# Reading an antibody interface on a phage BppU domain

A tyrosine sits on a strand of the BppU N-terminal domain-containing protein from an uncultured Caudovirales phage, with nonpolar proline and valine just before it and a series of acidic side chains after it. This stretch and its neighboring strands and loops form the site for a designed antibody Fv.

Target sequence: MSLNFSHIKADTFDQVNFELKINDVAKNLTGAIIRMQLRTNADNVTPALSLTSVGSAGITITSPTAGLFRINTQIIDIPVYDYEYDIEIKFADNTVKTYVQGIFSITQEITR

Starting design: VH: QVQLQQSGAEVMKPGASVKISCKGTGYTFTYFNIEWVKQRPGHGLERIGEINPKTGVANYNEKFRGKATFTADKSSKTAYMQLSSLTSEDSAVYYCARAGHYFGPMGYWGQGTSVTVSS VL: DVLMTQTPLSLPVSLGDQASISCRSSQSLENRFGINKLEWYLQKPGQSPKLLIYKASNRASGVPDRFSGSGSGTDFTLKISRVEAEDLGVYYCFQTNHKTATFGGGTKLEIK

Here is the predicted structure of the unmutated complex.
Amino acid sequence: MSLNFSHIKADTFDQVNFELKINDVAKNLTGAIIRMQLRTNADNVTPALSLTSVGSAGITITSPTAGLFRINTQIIDIPVYDYEYDIEIKFADNTVKTYVQGIFSITQEITR
Amino acid sequence: QVQLQQSGAEVMKPGASVKISCKGTGYTFTYFNIEWVKQRPGHGLERIGEINPKTGVANYNEKFRGKATFTADKSSKTAYMQLSSLTSEDSAVYYCARAGHYFGPMGYWGQGTSVTVSS
Amino acid sequence: DVLMTQTPLSLPVSLGDQASISCRSSQSLENRFGINKLEWYLQKPGQSPKLLIYKASNRASGVPDRFSGSGSGTDFTLKISRVEAEDLGVYYCFQTNHKTATFGGGTKLEIK
């Protein structure tokens, strides 16, 4: 799934809810770890933003058996740029899949 | 009127360290990464790395790890690059550039700082 | 590491000519989003580099439309439809798809 975001720097990013289904059947997220990273280029050893479901640090699995998770409401205050991102899920059986990816654009506010 | 103003030319001895400054005006300094680029005569351009001036987090080209160190001072709107253990191979013009999406990754450049390492 | 090869090394022209500059990479510069992570810069004599093109074909703000970028994968071209005196200098391609981000060796555009 390709999904692009546009967000004004230092504004509150409203939560985004996801439901993961395969052939209308919820994918079980019990024991899964979900990660999302934003990067500018291939030289970035450290991502500009790193979110994880571990400790609900920017991502929360809201109902694992229903395949429900979210990117949490949070302030996103990284530099202005068009970042590349993905959302990776590591399942309990150690299968790793990327389900969501795209461009995450951080823009500067016009009102100052 | 985005401007990046760099410090003046430096003549240095081998083994010394030098610190180059890059002051950003005409924009919100903490909103954009500062990138650094080296130009040796006959060797073209090399990207050194970048710094987030709000957090101080830096990313370096592996060739320059241990050679270059980035810092930034939010209050003076100035980014710095320190080069350590200078050799003749460090003689170059060094540029800072502002990263940003609308004007491209390195859309605004400083005027350059010449560093000459001589015995 | 990615090898970036520019040809020609020197391109003598008359004012008003069309000019064409090639950049080839040892690995594809197209990322998984279909974006070619290739930029073009001009350095005029005695000046800092100036961004012309990003994402292989997008002109940066303020760049005249006589400049155009094309290509994909490993093979990219910068064209100048009618060379003006202000276009003289050294042209560099730059890739950010692979670690380590790499400039090409440069192409000098000069008067015959």
């Amino acid at each position: 799934m390709s999904l692009n975001f546009s967000h004004i720097k230092a504004d509150t990013f409203d939560q985004v809810n996801f439901e993961l289904k395969i052939n209308d059947v919820a994918k079980n997220l019990t024991g899964a770890i979900i990660r999302m990273q934003l990067r500018t280029n291939a030289d970035n050893v450290t991502p500009a933003l790193s979110l994880t479901s571990v400790g609900s640090a920017g991502i929360t699995i809201t109902s694992p058996t229903a395949g429900l998770f979210r990117i949490n409401t949070q302030i996103i205050d990284i530099p202005v740029y068009d970042y590349e991102y993905d959302i990776e899920i590591k399942f309990a059986d150690n299968t790793v899949k990327t389900y969501v990816q795209g461009i995450f654009s951080i823009t500067q506010e016009i009102t100052r | 009127q985005v401007q990046l103003q760099q410090s003046g030319a430096e003549v240095m001895k081998p083994g010394a360290s030098v610190k180059i400054s890059c002051k950003g005006t005409g924009y919100t300094f903490t909103y954009f990464n500062i990138e650094w680029v080296k130009q040796r005569p006959g060797h073209g351009l090399e990207r050194i790395g970048e710094i987030n001036p709000k957090t101080g987090v830096a990313n370096y080209n592996e060739k320059f790890r241990g050679k270059a160190t980035f810092t930034a001072d939010k209050s003076s709107k100035t980014a710095y690059m320190q080069l350590s253990s200078l050799t003749s191979e460090d003689s170059a013009v060094y540029y800072c550039a502002r990263a940003g999406h609308y004007f491209g990754p390195m859309g605004y450049w400083g005027q350059g700082t010449s560093v000459t390492v001589s015995s | 590491d990615v090898l970036m090869t520019q040809t020609p090394l020197s391109l003598p022209v008359s004012l008003g000519d069309q000019a064409s500059i090639s950049c080839r990479s040892s690995q594809s510069l197209e990322n998984r989003f279909g974006i070619n992570k290739l930029e073009w810069y001009l350095q005029k004599p005695g000046q800092s580099p100036k961004l012309l093109i990003y994402k292989a074909s997008n002109r940066a703000s303020g760049v005249p439309d006589r400049f155009s970028g094309s290509g994909s994968g490993t093979d990219f071209t910068l064209k100048i439809s009618r060379v003006e005196a202000e276009d003289l200098g050294v042209y560099y391609c730059f890739q950010t798809n692979h670690k380590t981000a790499t400039f090409g060796g440069g192409t000098k555009l000069e008067i015959k």

All structures here are predicted, and every verdict on binding is computed from them rather than measured. Antibody residues are marked heavy or light, and numbering runs sequentially along each chain, following no antibody scheme. The parent sequence is the best design at the time of each trial.

## Trial 1

Q: Light Ile35, in CDR-L1, rests against target Ile103. Is the light I35M variant predicted to gain or lose affinity compared with the parent sequence?

A: Neither; predicted affinity is about the same, and the change is not kept. Methionine also meets target Ile103, suggesting that either nonpolar side chain can cover this spot.

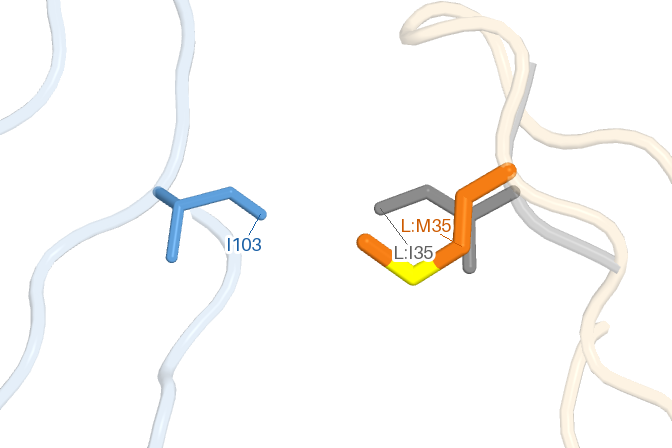
Light I35M is shown with the old side chain in gray, the new one in orange and target Ile103 in blue. The close-ups each come from a single predicted structure, whose polar contacts are dashed; a bond that most other predictions lack is treated as absent in the text.

## Trial 2

Q: Heavy Pro105, in CDR-H3, has no consistent contact with the target. Does heavy P105R undermine what the parent sequence already does well?

A: No, it keeps pace in the prediction, and the parent sequence stays. The arginine only grazes target Thr40, Asn41 and Tyr81, while light Lys37 gains a hydrogen bond to the target Thr40 backbone. These additions seem too small to matter.

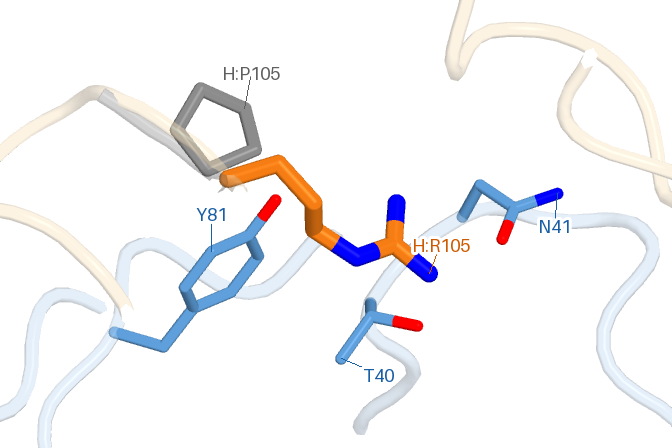
Heavy P105R is shown with target Thr40, Asn41 and Tyr81.

## Trial 3

Q: In CDR-H2, heavy Asn52 lies against target Pro79, while heavy Asn59 touches target Asn44 and hydrogen-bonds to the backbone of Val45 and Thr46. Heavy Gly100, in CDR-H3, brushes target Val80 and Tyr81. Would heavy N52S/N59K/G100A count as affinity-maturing?

A: No, it erodes predicted affinity and is dropped. The variant cannot be placed reliably on the target. Losing the backbone hydrogen bonds of heavy Asn59 is a plausible cause, but the changes are not tested separately.

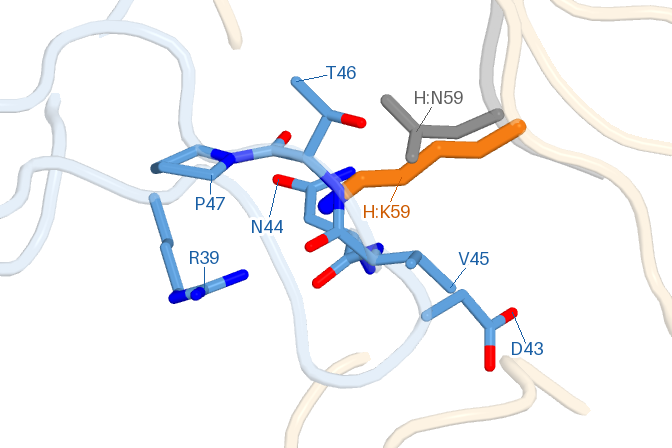
Heavy N59K, with the variant laid onto the parent's pose, is shown near target Asp43, Asn44, Val45 and Thr46.

## Trial 4

Q: Light Phe33, in CDR-L1, nestles against target Glu84, Gln101, Gly102 and Ile103. Would you expect light F33W to loosen the antibody's hold?

A: Yes, the modelled hold loosens, so phenylalanine stays. No dependable binding arrangement emerges. The larger indole may not fit the surface that accommodates the phenyl ring.

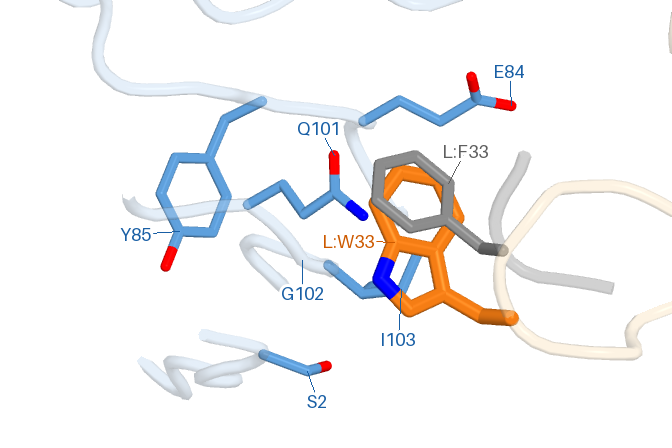
Light F33W is shown with target Glu84, Gln101, Gly102 and Ile103.

## Trial 5

Q: Light Ala101, in CDR-L3, hydrogen-bonds through its backbone to target Asp43. Does light A101P weaken binding?

A: No, predicted binding looks unaffected, and the parent sequence stays. Proline lacks a backbone NH, and the bond disappears, as does the packing of light Arg32 against target Asp86. Gains elsewhere may compensate: light Asn31 settles against target Glu84, and light Lys37 and His98 form hydrogen bonds with target Thr40 and Asn41, respectively.

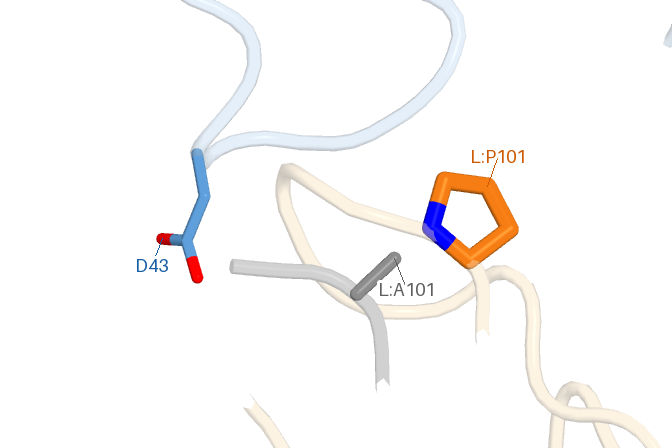
Light A101P is shown with target Asp43.

## Trial 6

Q: Heavy Tyr31, in CDR-H1, contacts target Lys9, Val80, Gln108 and Glu109, hydrogen-bonding to Glu109 and, backbone to backbone, to Val80. Heavy Pro105 has no regular partner, and light Phe33 covers the patch around target Gly102. Is heavy Y31F/P105Y with light F33W a gain, a loss or a wash?

A: A large predicted loss, and the set is discarded. The complex is too uncertain to read contacts from. Light F33W is already unfavorable alone, and removing the heavy Tyr31 hydroxyl may add to the cost.

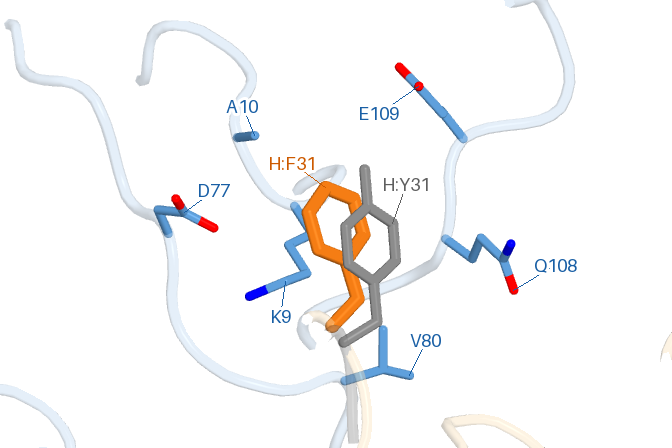
Heavy Y31F is shown with target Lys9, Val80, Gln108 and Glu109.

## Trial 7

Q: In CDR-H1, heavy Phe32 touches target Val80 and heavy Asn33 touches target Pro79, while heavy Pro105 remains unengaged. Does heavy F32Y/N33R/P105R gain or lose affinity?

A: It gains predicted affinity and becomes the parent sequence. Heavy Tyr32 keeps target Val80 and adds a hydrogen bond to Gln108. Heavy Arg33 keeps target Pro79 and reaches Tyr83, both lying against it and hydrogen-bonding to it. Heavy Arg105 now rests on target Tyr81.

Longer side chains with polar tips probably help by adding hydrogen bonds while preserving packing. No single change can take the credit, and heavy P105R alone is neutral in trial 2.

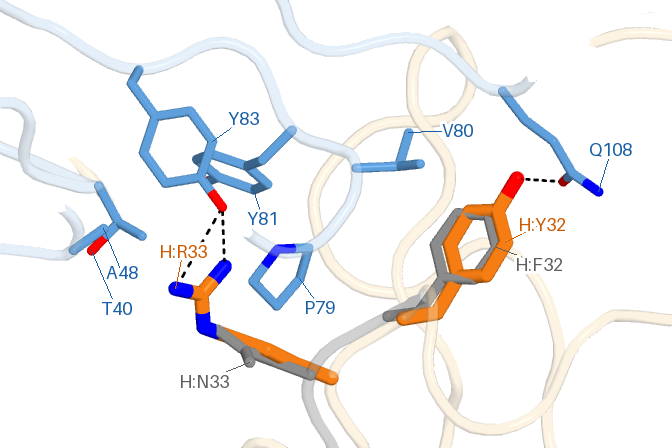
Heavy F32Y/N33R is shown with target Pro79, Val80, Tyr81, Tyr83 and Gln108.

## Trial 8

Q: Heavy Ala99, in CDR-H3, touches target Tyr81 in the starting design but has no lasting contact in the parent sequence. Does heavy A99L undermine the existing interface?

A: No, it builds on it, with a large predicted gain that is carried forward. Leucine reaches target Val80 and Tyr81, probably filling a nonpolar gap that alanine leaves open. Elsewhere, heavy Lys54 gains packing against target Asp77, and heavy Tyr31 loses its packing against target Glu109.

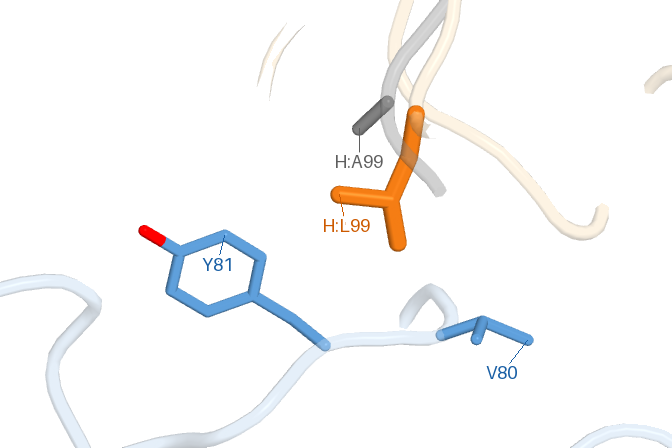
Heavy A99L is shown with target Val80 and Tyr81.

## Trial 9

Q: Heavy Asn52 touches target Pro79, heavy Lys54 in CDR-H2 forms a salt bridge with target Asp77, and light Phe33 covers the patch around target Gly102. Would heavy N52T/K54E with light F33P mature affinity?

A: No, it sharply erodes computed affinity and is not kept. Heavy Thr52 still meets target Pro79. Heavy Glu54 pairs with target Lys9 but sits near the like charge of Asp77. Light Pro33 makes no stable contact, and light Ile35 loses target Ile103. Light Arg32 trades its bonds to target Asp86 and Gln101 for the backbone of Tyr85 and Gly102. Both charge repulsion and the missing ring could contribute.

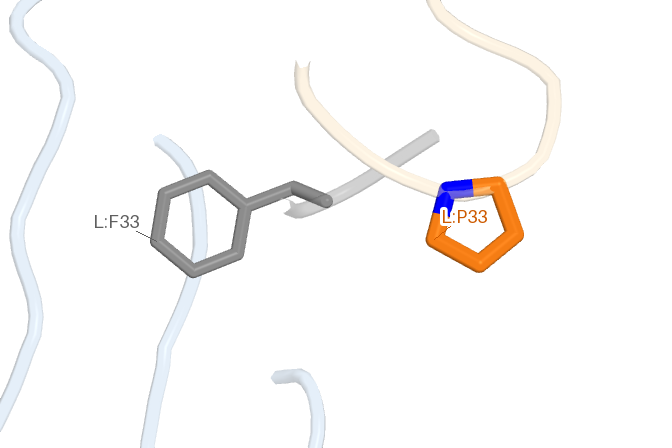
Light F33P is shown with the old binder laid onto the new pose and no target residue close enough to draw.

## Trial 10

Q: In the current parent sequence, light Ala101 no longer holds target Asp43 or any other steady partner. Would you expect light A101P to loosen the hold here?

A: No, it tightens the predicted hold and joins the parent sequence. Proline has no steady partner either, though heavy Tyr31 regains its packing against target Glu109. The contacts do not clearly explain the gain. Proline may stiffen CDR-L3, now without costing the hydrogen bond it removes in trial 5.

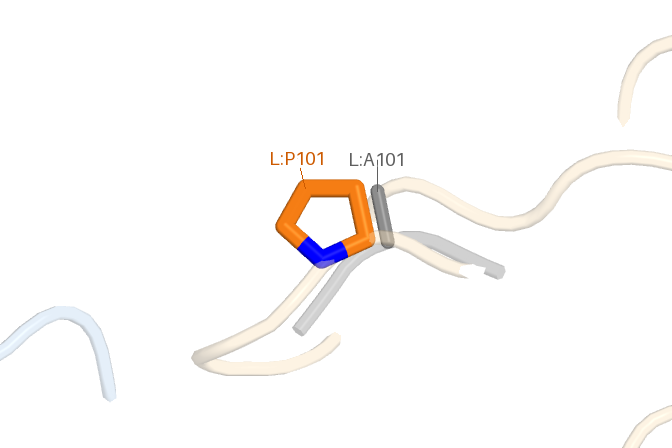
Light A101P is shown with no target residue near enough to draw.

## Trial 11

Q: Heavy Tyr32 lies against target Val80 and hydrogen-bonds to Gln108. Does heavy Y32W weaken binding?

A: Yes, predicted binding weakens greatly, so tyrosine stays. Tryptophan keeps the same interactions, so its contacts do not explain the drop. Heavy Lys54 now lies close to the like-charged target Lys9, hinting that the bulkier ring shifts the fit.

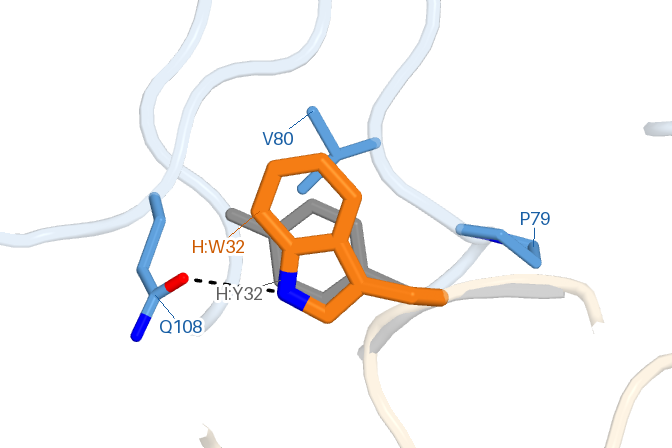
Heavy Y32W is shown with target Pro79, Val80 and Gln108.

## Trial 12

Q: Heavy Phe103, in CDR-H3, lies across target Val80, Tyr81 and Asp82. A quick check on heavy F103Y: gain, loss or wash?

A: A predicted wash, and the parent sequence stays. Tyrosine keeps the packing and adds a hydrogen bond to the target Ile106 backbone. That bond may only repay the cost of taking the hydroxyl out of water.

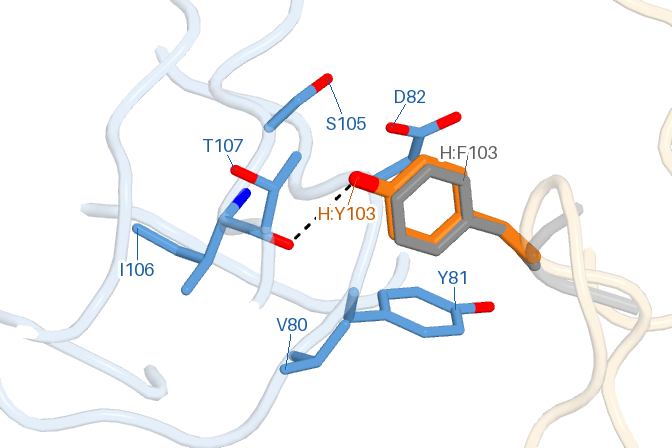
Heavy F103Y is shown with target Val80, Tyr81, Asp82 and Ile106.

## Trial 13

Q: Heavy Tyr32 engages target Val80 and Gln108, light Phe33 covers the patch around target Gly102, and light Asn97 in CDR-L3 skims target Asn41 and Asp43. Does heavy Y32W with light F33T/N97T gain or lose affinity?

A: It loses a great deal of predicted affinity and is dropped. Its position on the target is uncertain. Heavy Y32W causes a large loss by itself, so the cost of the light changes cannot be separated out.

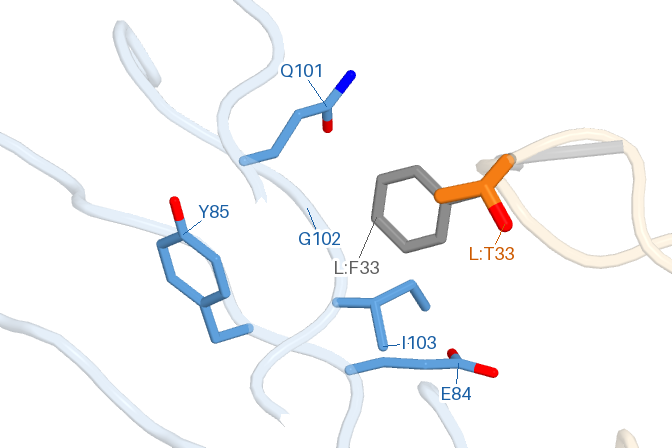
Light F33T, with the variant laid onto the parent's pose, is shown near target Glu84, Gln101, Gly102 and Ile103.

## Trial 14

Q: Heavy Tyr31 rests against target Lys9, Gln108 and Glu109, with hydrogen bonds to Glu109 and the Val80 backbone. Does heavy Y31E undermine the parent sequence's binding?

A: Yes, it undermines modelled binding and is not kept. Glutamate retains the backbone bond and forms a salt bridge with target Lys9, but gives up Gln108 and Glu109 and approaches the acidic Asp77. Heavy Lys54 also ends up near target Lys9. Lost contacts and like charges probably outweigh the new bridge.

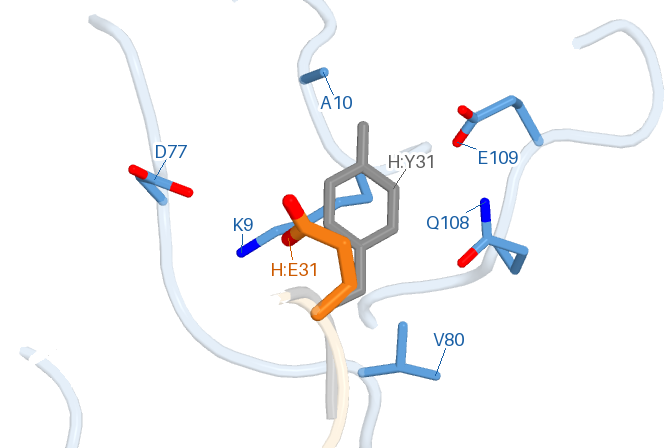
Heavy Y31E is shown with target Lys9, Asp77, Val80, Gln108 and Glu109.

## Trial 15

Q: Heavy Tyr32 spans target Val80 and Gln108. Would you expect heavy Y32T to loosen the hold?

A: Yes, the computed hold loosens, and the parent sequence stays. Threonine only brushes target Pro79 and Val80, and the bond to Gln108 is gone. Together with trial 11, this suggests that threonine is too short and tryptophan too bulky for a spot suited to a single aromatic ring.

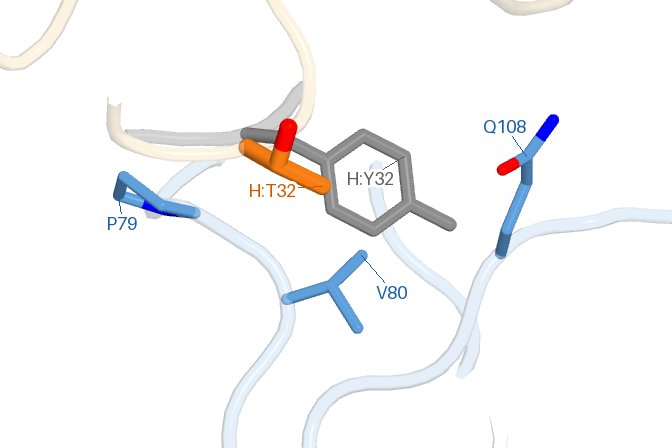
Heavy Y32T is shown with target Pro79, Val80 and Gln108.

## What this target wants

The best design comes from trial 10 and carries heavy F32Y/N33R/A99L/P105R with light A101P. It is predicted to bind far better than the start, with a confidently modelled interface.

Final design: VH: QVQLQQSGAEVMKPGASVKISCKGTGYTFTYYRIEWVKQRPGHGLERIGEINPKTGVANYNEKFRGKATFTADKSSKTAYMQLSSLTSEDSAVYYCARLGHYFGRMGYWGQGTSVTVSS VL: DVLMTQTPLSLPVSLGDQASISCRSSQSLENRFGINKLEWYLQKPGQSPKLLIYKASNRASGVPDRFSGSGSGTDFTLKISRVEAEDLGVYYCFQTNHKTPTFGGGTKLEIK

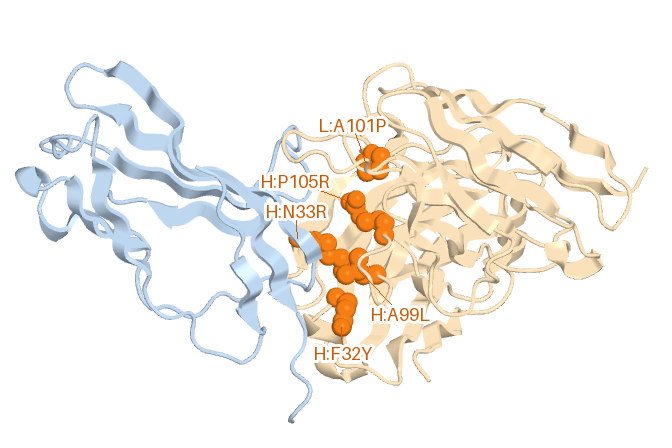
The final complex is shown with the target in pale blue, the antibody in pale orange and the side chains that differ from the start as orange spheres.

The predictions favor close coverage of target Pro79 through Tyr83. Leucine at heavy 99, against target Val80 and Tyr81, gives the clearest single gain, and either phenylalanine or tyrosine suits heavy 103. Heavy Tyr32, Arg33 and Arg105 are favored as a group, combining packing with hydrogen bonds to target Gln108, Tyr83 and Tyr81, respectively. Tyrosine at heavy 31 and phenylalanine at light 33 cover the neighboring patches, and light 35 accepts isoleucine or methionine.

The modelled interface also pairs target acids with positive side chains: Asp77 with heavy Lys54, Asp82 with light Lys55, Glu84 with light Lys37 and Asp86 with light Arg32. Proline at light 101 helps only in the later background, so a neutral change can merit a second try.

The predictions argue against tryptophan or threonine at heavy 32, tryptophan at light 33 and glutamate at heavy 31. Glutamate at heavy 54 and small residues at light 33 also look risky, though they appear only alongside other changes.